A nanobody against LpqN, mutant by mutant

The binder covered a broad patch of LpqN, a lipoprotein from Mycolicibacterium, made up of several strands, the loops around them and one side of a helix. All structures and effects described here came from computer predictions, and none was confirmed by experiment.

The target sequence: MLTLQPASSGQPVLAIPQPAGWERNTTLDSQIVRGVIVNQSMRANDFTPNAVVTASQGPQGIDSEQKVIDAELTGLNQHGMTVETAEAGVVCGHASMRVGYTLEGRPVNAVIVGVRNGDTYYSAVVTMQTADPTNADYVRDMNTILGGFQVWF

The starting nanobody: QVQLVESGGGLVQAGGSLRLSCTASGYTSGIIIMAWYRQAPGKERELVAAITYGGGTAYADSVKGRFTISRDNTKNTVSLQMDSLKPEDTAVYYCNARKLLYGGPTDYDFWGQGTQVTVSS

Predicted starting complex, target first:
Amino acid sequence: MLTLQPASSGQPVLAIPQPAGWERNTTLDSQIVRGVIVNQSMRANDFTPNAVVTASQGPQGIDSEQKVIDAELTGLNQHGMTVETAEAGVVCGHASMRVGYTLEGRPVNAVIVGVRNGDTYYSAVVTMQTADPTNADYVRDMNTILGGFQVWF
Amino acid sequence: QVQLVESGGGLVQAGGSLRLSCTASGYTSGIIIMAWYRQAPGKERELVAAITYGGGTAYADSVKGRFTISRDNTKNTVSLQMDSLKPEDTAVYYCNARKLLYGGPTDYDFWGQGTQVTVSS
């Protein structure tokens, strides 16, 4: 498990599984991009498969975990990323949605979690991309990483 | 190829307000975070505020409660409303856009040319 500390007070702690061959990369780290892991051995078509964990405070006017998820889905659509699959779920007792879409010809799969802490709502997302969706090892590792996403305070 | 154009900088007295704007153009598909950074002379560039495509935000502690980042959902435009300005806010402010891509053939970070904000006492 890769544990990612909050960027500021009040934000959740995040964790994802880190299967063999997936390495921590800090190049994109920021107050929103909390952690990235990459798998160089699965590189295809000049693209290295990756998992990116983000967290942010939800937009103003949000009063439920589902509305955090709805805002993320609206944002995807407004930026040209049409959701092709969506499966509602629960991550650590919080509302979640696993989504699939296409970005620049690459399949993207993500888990979006709406997280309440007191009167504040947060968005926590793990997003995964590959240029080779037929790689069975990638699909297995992707399901492990997305399925093991954890969020707590 | 993403081009970022900032506007709205200038000279303002302490306690005053300014609104910065930044518009992204070119190959903007896949931009998921837009942000404002600033750099004062002799200091490192630091994050001021960031906003995601879903409206999620993050702020530097030094600007919380005084600055507000917002975006126009119909355009790739981000704005920074800066209220209660202090001399220590004096800096070049840079617009940043980031695609959530790693290891591809294209850049992930795109930067504007910067706009000067000067806060006089």

Residues are numbered sequentially along each chain, not by an antibody scheme. Every mutation was made in the binder, and each mutant was compared with the reference, the best design up to that point.

The first mutant was Tyr53→Leu/Gly56→Asp, both in CDR2. Tyr53 lay against the target helix at Glu72, Gly75, Leu76 and His79, while Gly56 grazed target Ser56, Gln57 and Pro59. Predicted binding fell sharply, and the model could not place the mutant reliably. Leucine may have covered too little of the helix, or aspartate may have been repelled by target Glu72.

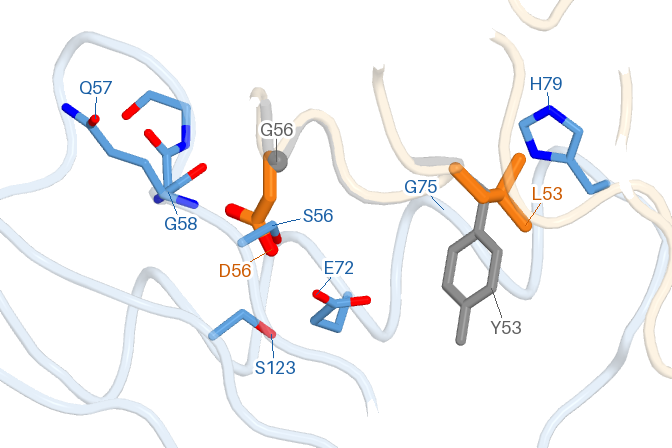
Tyr53→Leu/Gly56→Asp laid onto the earlier pose near target Gln57, Glu72 and His79, with old side chains gray, new ones orange and target residues blue. The close-ups each come from a single predicted structure, whose polar contacts are dashed; the discussion ignores those that don't recur across predictions.

Gly56→Glu/Pro105→Val changed the same glycine along with a CDR3 proline that brushed target Asp46. The model expected greatly diminished binding and again found no convincing pose. An acid at position 56 was a shared suspect, though losing proline could also have loosened CDR3.

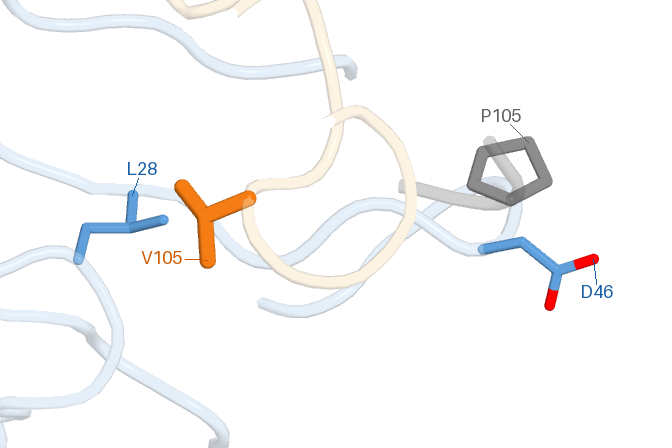
Pro105→Val laid onto the earlier pose, with target Leu28 and Asp46.

In Ala50→Val/Gly104→Arg, the CDR2 alanine had rested on target Ile32, and the CDR3 glycine had skimmed target Asp46 and Phe47. Contact with the target was predicted to weaken drastically. With no trustworthy pose, the cause stayed open, although valine might have crowded Ile32.

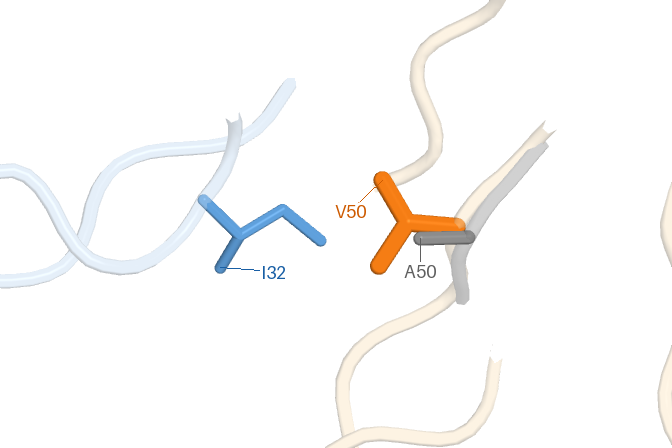
Ala50→Val laid onto the earlier pose beside target Ile32.

Ile33→Val/Gly104→Leu trimmed a CDR1 residue that also leaned on target Ile32, and replaced the same CDR3 glycine. The predicted effect on binding was negative. Val33 still reached Ile32, and Leu104 only grazed target Arg43, but the binder's Tyr102 lost its contacts with target Asn25 and Val38. The harm may have come from a shift in CDR3.

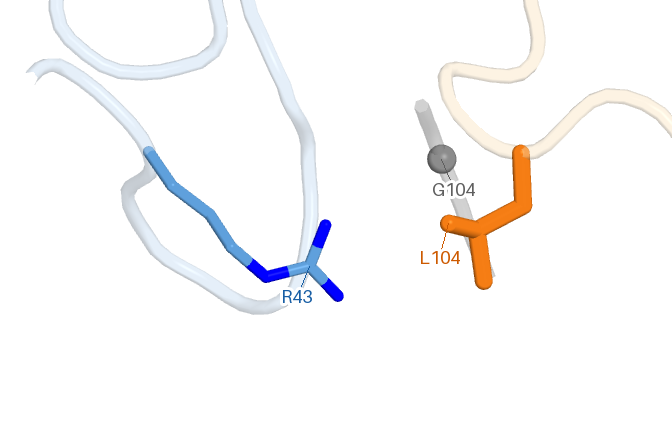
Gly104→Leu near target Arg43, with the old binder laid onto the new pose.

Next came Gly56→Ala/Tyr102→Lys. Gly56 touched the target only lightly, whereas Tyr102 in CDR3 sat among target Asn25, Leu28, Val38 and Asn50, hydrogen bonding to both asparagines. Computed binding dropped steeply, leaving no dependable pose. A charged, flexible lysine was probably a poor substitute for a ring in this partly greasy site, though the alanine could have contributed.

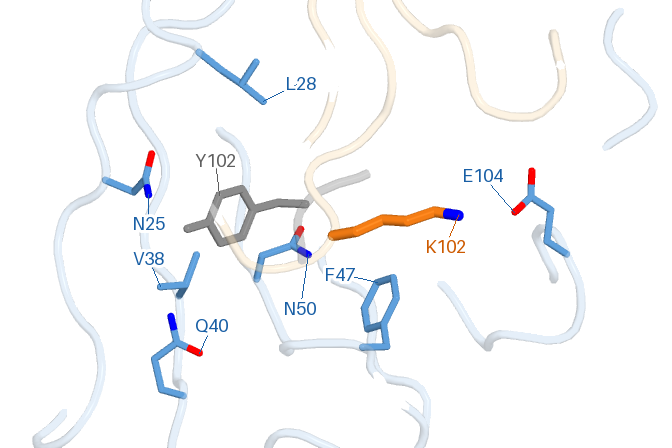
Tyr102→Lys with target Asn25, Leu28, Val38 and Asn50.

Ser29→Ala/Thr57→Leu altered a CDR1 serine at the fringe of target Leu103 and Glu104, and a CDR2 threonine whose backbone bonded to that of target Gln57. The model expected improved binding, and this mutant became the reference. Leu57 kept the backbone bond, and Ala29 remained peripheral. The backbones of binder Gly30 and Ile31 gained hydrogen bonds to target His79, although Tyr53 lost its packing there. CDR1 may have settled better against the helix.

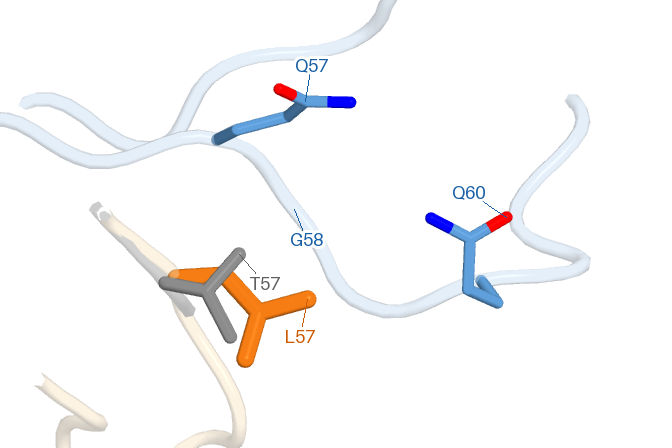
Thr57→Leu beside target Gln57, Gly58 and Gln60.

Gly56→Ser/Leu57→Gln changed two CDR2 neighbors, one just touching target Ser56 and Gln57, the other making the backbone bond to target Gln57. The association was predicted to become much weaker. Yet that bond survived, and the new serine hydrogen bonded to target Ser56, Glu72 and the Gln57 backbone, so the contacts did not explain the loss. All four replacements of Gly56 had come in mutants that fared badly, suggesting that the loop needed a backbone shape best suited to glycine, though none was tested alone.

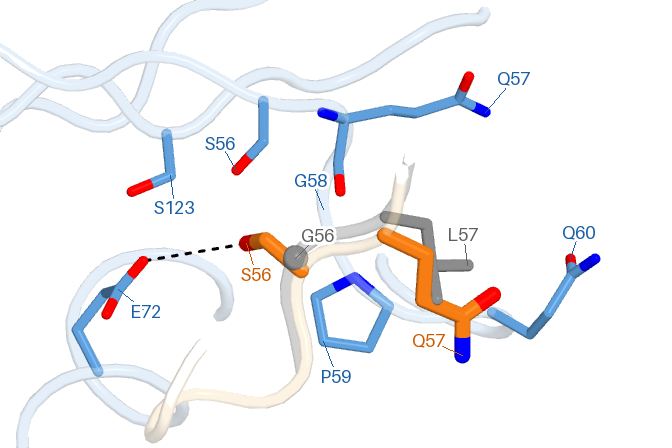
Gly56→Ser/Leu57→Gln with target Ser56, Gln57 and Glu72.

Leu101→Ser/Tyr102→Phe acted on CDR3, where the leucine lay on target Phe47 and the tyrosine touched target Asn25 and Val38, hydrogen bonding to the former. The computed effect was positive, and both mutations entered the reference. Ser101 made only glancing contacts, but Phe102 nestled among target Asn25, Thr27, Leu28, Val36, Val38 and Asn50. Binder Gly103 gained a backbone bond to target Thr48, while Gly30 lost its bond to His79. Without its hydroxyl, the ring plausibly sat better among the nonpolar side chains, though the serine may have helped too.

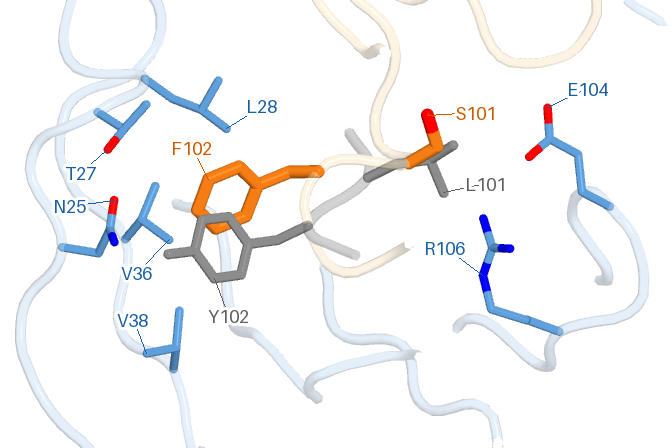
Tyr102→Phe/Leu101→Ser with target Leu28, Val36, Val38 and Arg106.

In Tyr53→Lys/Leu100→Ile, the tyrosine had covered target Gly75, Leu76 and His79. The CDR3 leucine had touched target Leu103 and Thr127, with a backbone bond to Gln129. Predicted binding went far down. Lys53 still reached the helix and extended to target Met81, but Ile100 traded the leucine's contacts for target Val52, and binder Gly103 lost its bonds to target Arg43 and Thr48. Isoleucine's branch near the backbone may have distorted CDR3, and lysine offered the helix no flat face.

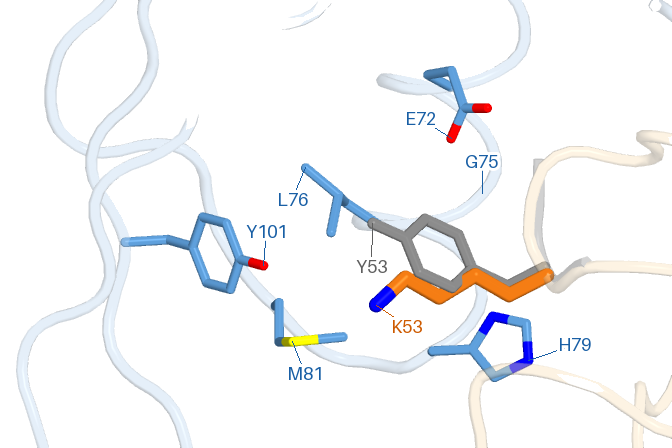
Tyr53→Lys with target Leu76, His79 and Met81.

Ala29→Leu/Tyr53→Trp enlarged both the alanine, which scarcely met target Glu104, and the tyrosine on the helix. The model expected stronger binding, making this the new reference. Leu29 packed against target Leu103, and Trp53 spanned target Gly75, Leu76, His79 and Met81. The backbones of binder Thr28 and Gly30 picked up bonds to His79. Both side chains likely buried more nonpolar surface, with the broad indole suiting the space left by Gly75, but their shares could not be separated.

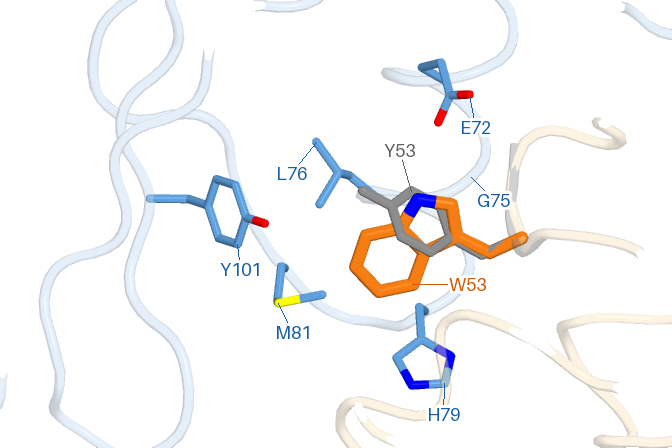
Tyr53→Trp with target Gly75, Leu76, His79 and Met81.

Gly54→Asn/Gly103→Ser replaced a CDR2 glycine close to target Pro59, Ala71 and Glu72, and the CDR3 glycine whose backbone bonded to target Arg43 and Thr48. The modelled interaction weakened greatly. Asn54 hydrogen bonded to Glu72, and binder Lys99 gained a salt bridge to target Glu104. However, Ser103 made neither backbone bond, and binder Thr28 and Gly30 let go of His79. The new polar contacts apparently could not repay the lost backbone fit.

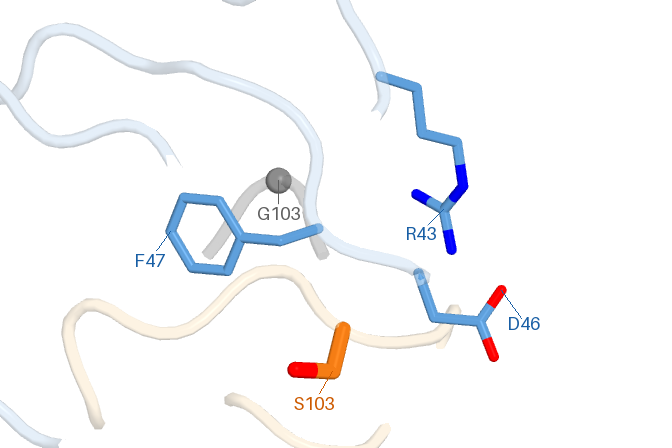
Gly103→Ser near target Arg43, Asp46 and Phe47, with the old binder laid onto the new pose.

Leu57→Phe/Gly104→Phe put rings at the position backbone-bonded to target Gln57 and at the glycine skirting target Asp46 and Phe47. The predicted effect was roughly neutral, and the reference stayed. Phe57 kept the bond and lay along target Gln57 through Gln60, while Phe104 met target Phe47 and Arg106. The contacts did not show why this extra packing brought no gain, but position 104 could evidently hold a large residue.

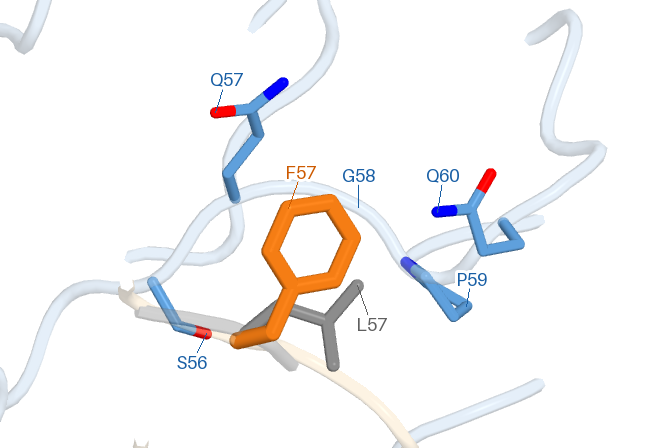
Leu57→Phe with the target stretch from Ser56 to Gln60.

In Ile31→Ser/Tyr108→Trp, the CDR1 isoleucine had bonded through its backbone to target His79, and the CDR3 tyrosine had rested on target Leu28. Computed binding went down. Trp108 added target Thr27, but binder positions 28, 30 and 31 all lost their bonds to His79, which met framework Arg71 and Asn73 instead. Isoleucine may have been holding CDR1 in shape.

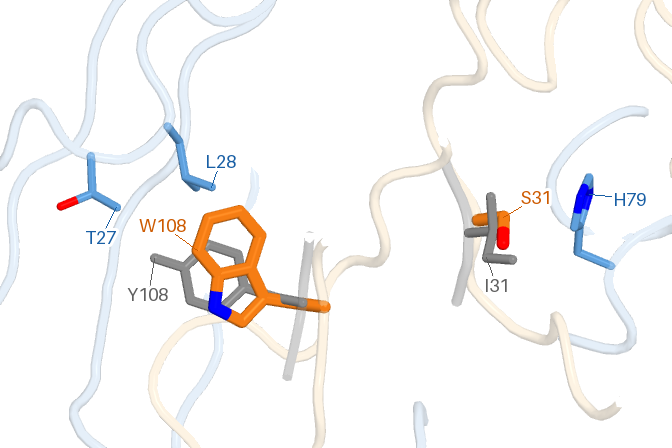
Tyr108→Trp/Ile31→Ser with target Thr27, Leu28 and His79.

Leu29→Lys/Ile33→Trp changed the CDR1 residues that sat on target Leu103 and Ile32, respectively. The model expected diminished binding. Lys29 moved over to target Gly80 and Met81, and Trp33 touched target Ser30 as well as Ile32. CDR1 again lost its backbone bonds to His79, perhaps displaced by the charge or by the added bulk.

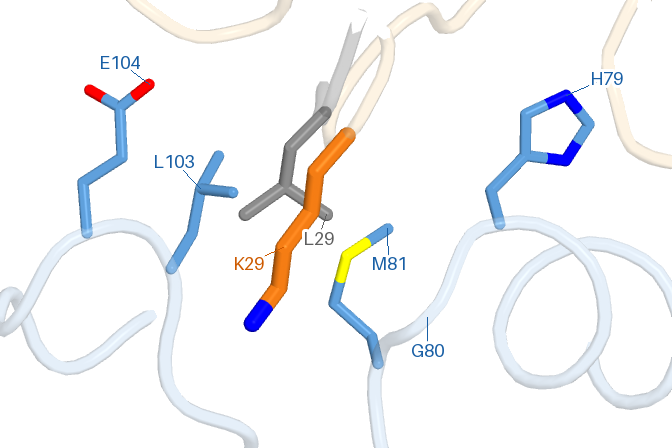
Leu29→Lys with target His79, Gly80, Met81 and Leu103.

Trp53→Tyr/Ser101→Leu restored two starting residues, replacing the tryptophan spread over the helix and a serine that only brushed target Phe47 and Arg106. The predicted grip weakened. Tyr53 held target Gly75 and Leu76 but not His79 or Met81, Leu101 found no firm contact, and binder Pro105 slipped off target Asp46. This was consistent with the larger ring being useful, without isolating it.

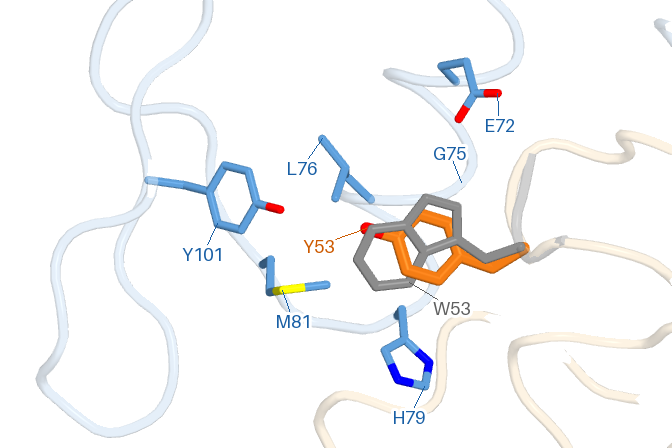
Trp53→Tyr with target Gly75, Leu76, His79 and Met81.

The best design overall was the reference that emerged from Ala29→Leu/Tyr53→Trp. Relative to the start it carried Ser29→Leu/Tyr53→Trp/Thr57→Leu/Leu101→Ser/Tyr102→Phe, and it had a confidently modelled interface and much better predicted binding.

Its sequence: QVQLVESGGGLVQAGGSLRLSCTASGYTLGIIIMAWYRQAPGKERELVAAITWGGGLAYADSVKGRFTISRDNTKNTVSLQMDSLKPEDTAVYYCNARKLSFGGPTDYDFWGQGTQVTVSS

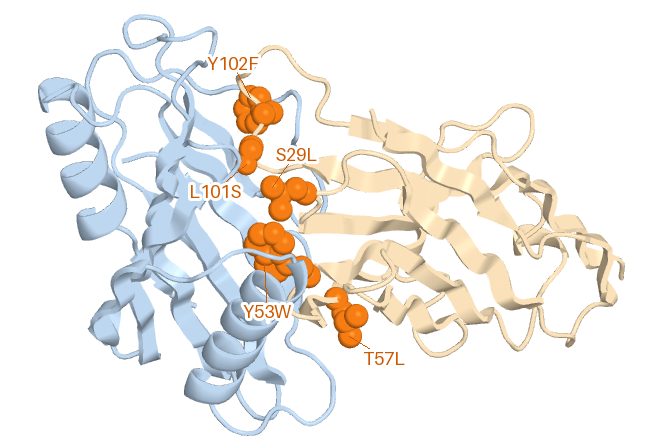
The final complex, with the target pale blue, the binder pale orange and the side chains that differ from the start as orange spheres.

Taken together, the predictions favored two aromatic anchors on the binder: tryptophan at 53, across target Gly75, Leu76, His79 and Met81, and phenylalanine at 102, against target Leu28, Val36, Val38, Asn50 and Val52. They also favored leucine at 29 beside target Leu103, and retaining Ile33 and Ala50 around target Ile32. Small Ser101 accompanied the best designs, and position 57 kept its backbone bond with every side chain tried, doing about equally well in the leucine and phenylalanine designs.

Backbone fit seemed just as important, with CDR1 bonding to target His79 and binder Gly103 to target Arg43 and Thr48. Since mutations always came in pairs, each preference remained an inference. Still, the predictions argued for keeping the binder's Ile31, Leu100 and glycines at 54, 56 and 103, and for avoiding lysine at 29, 53 or 102, or any added contact that came at the cost of those backbone bonds.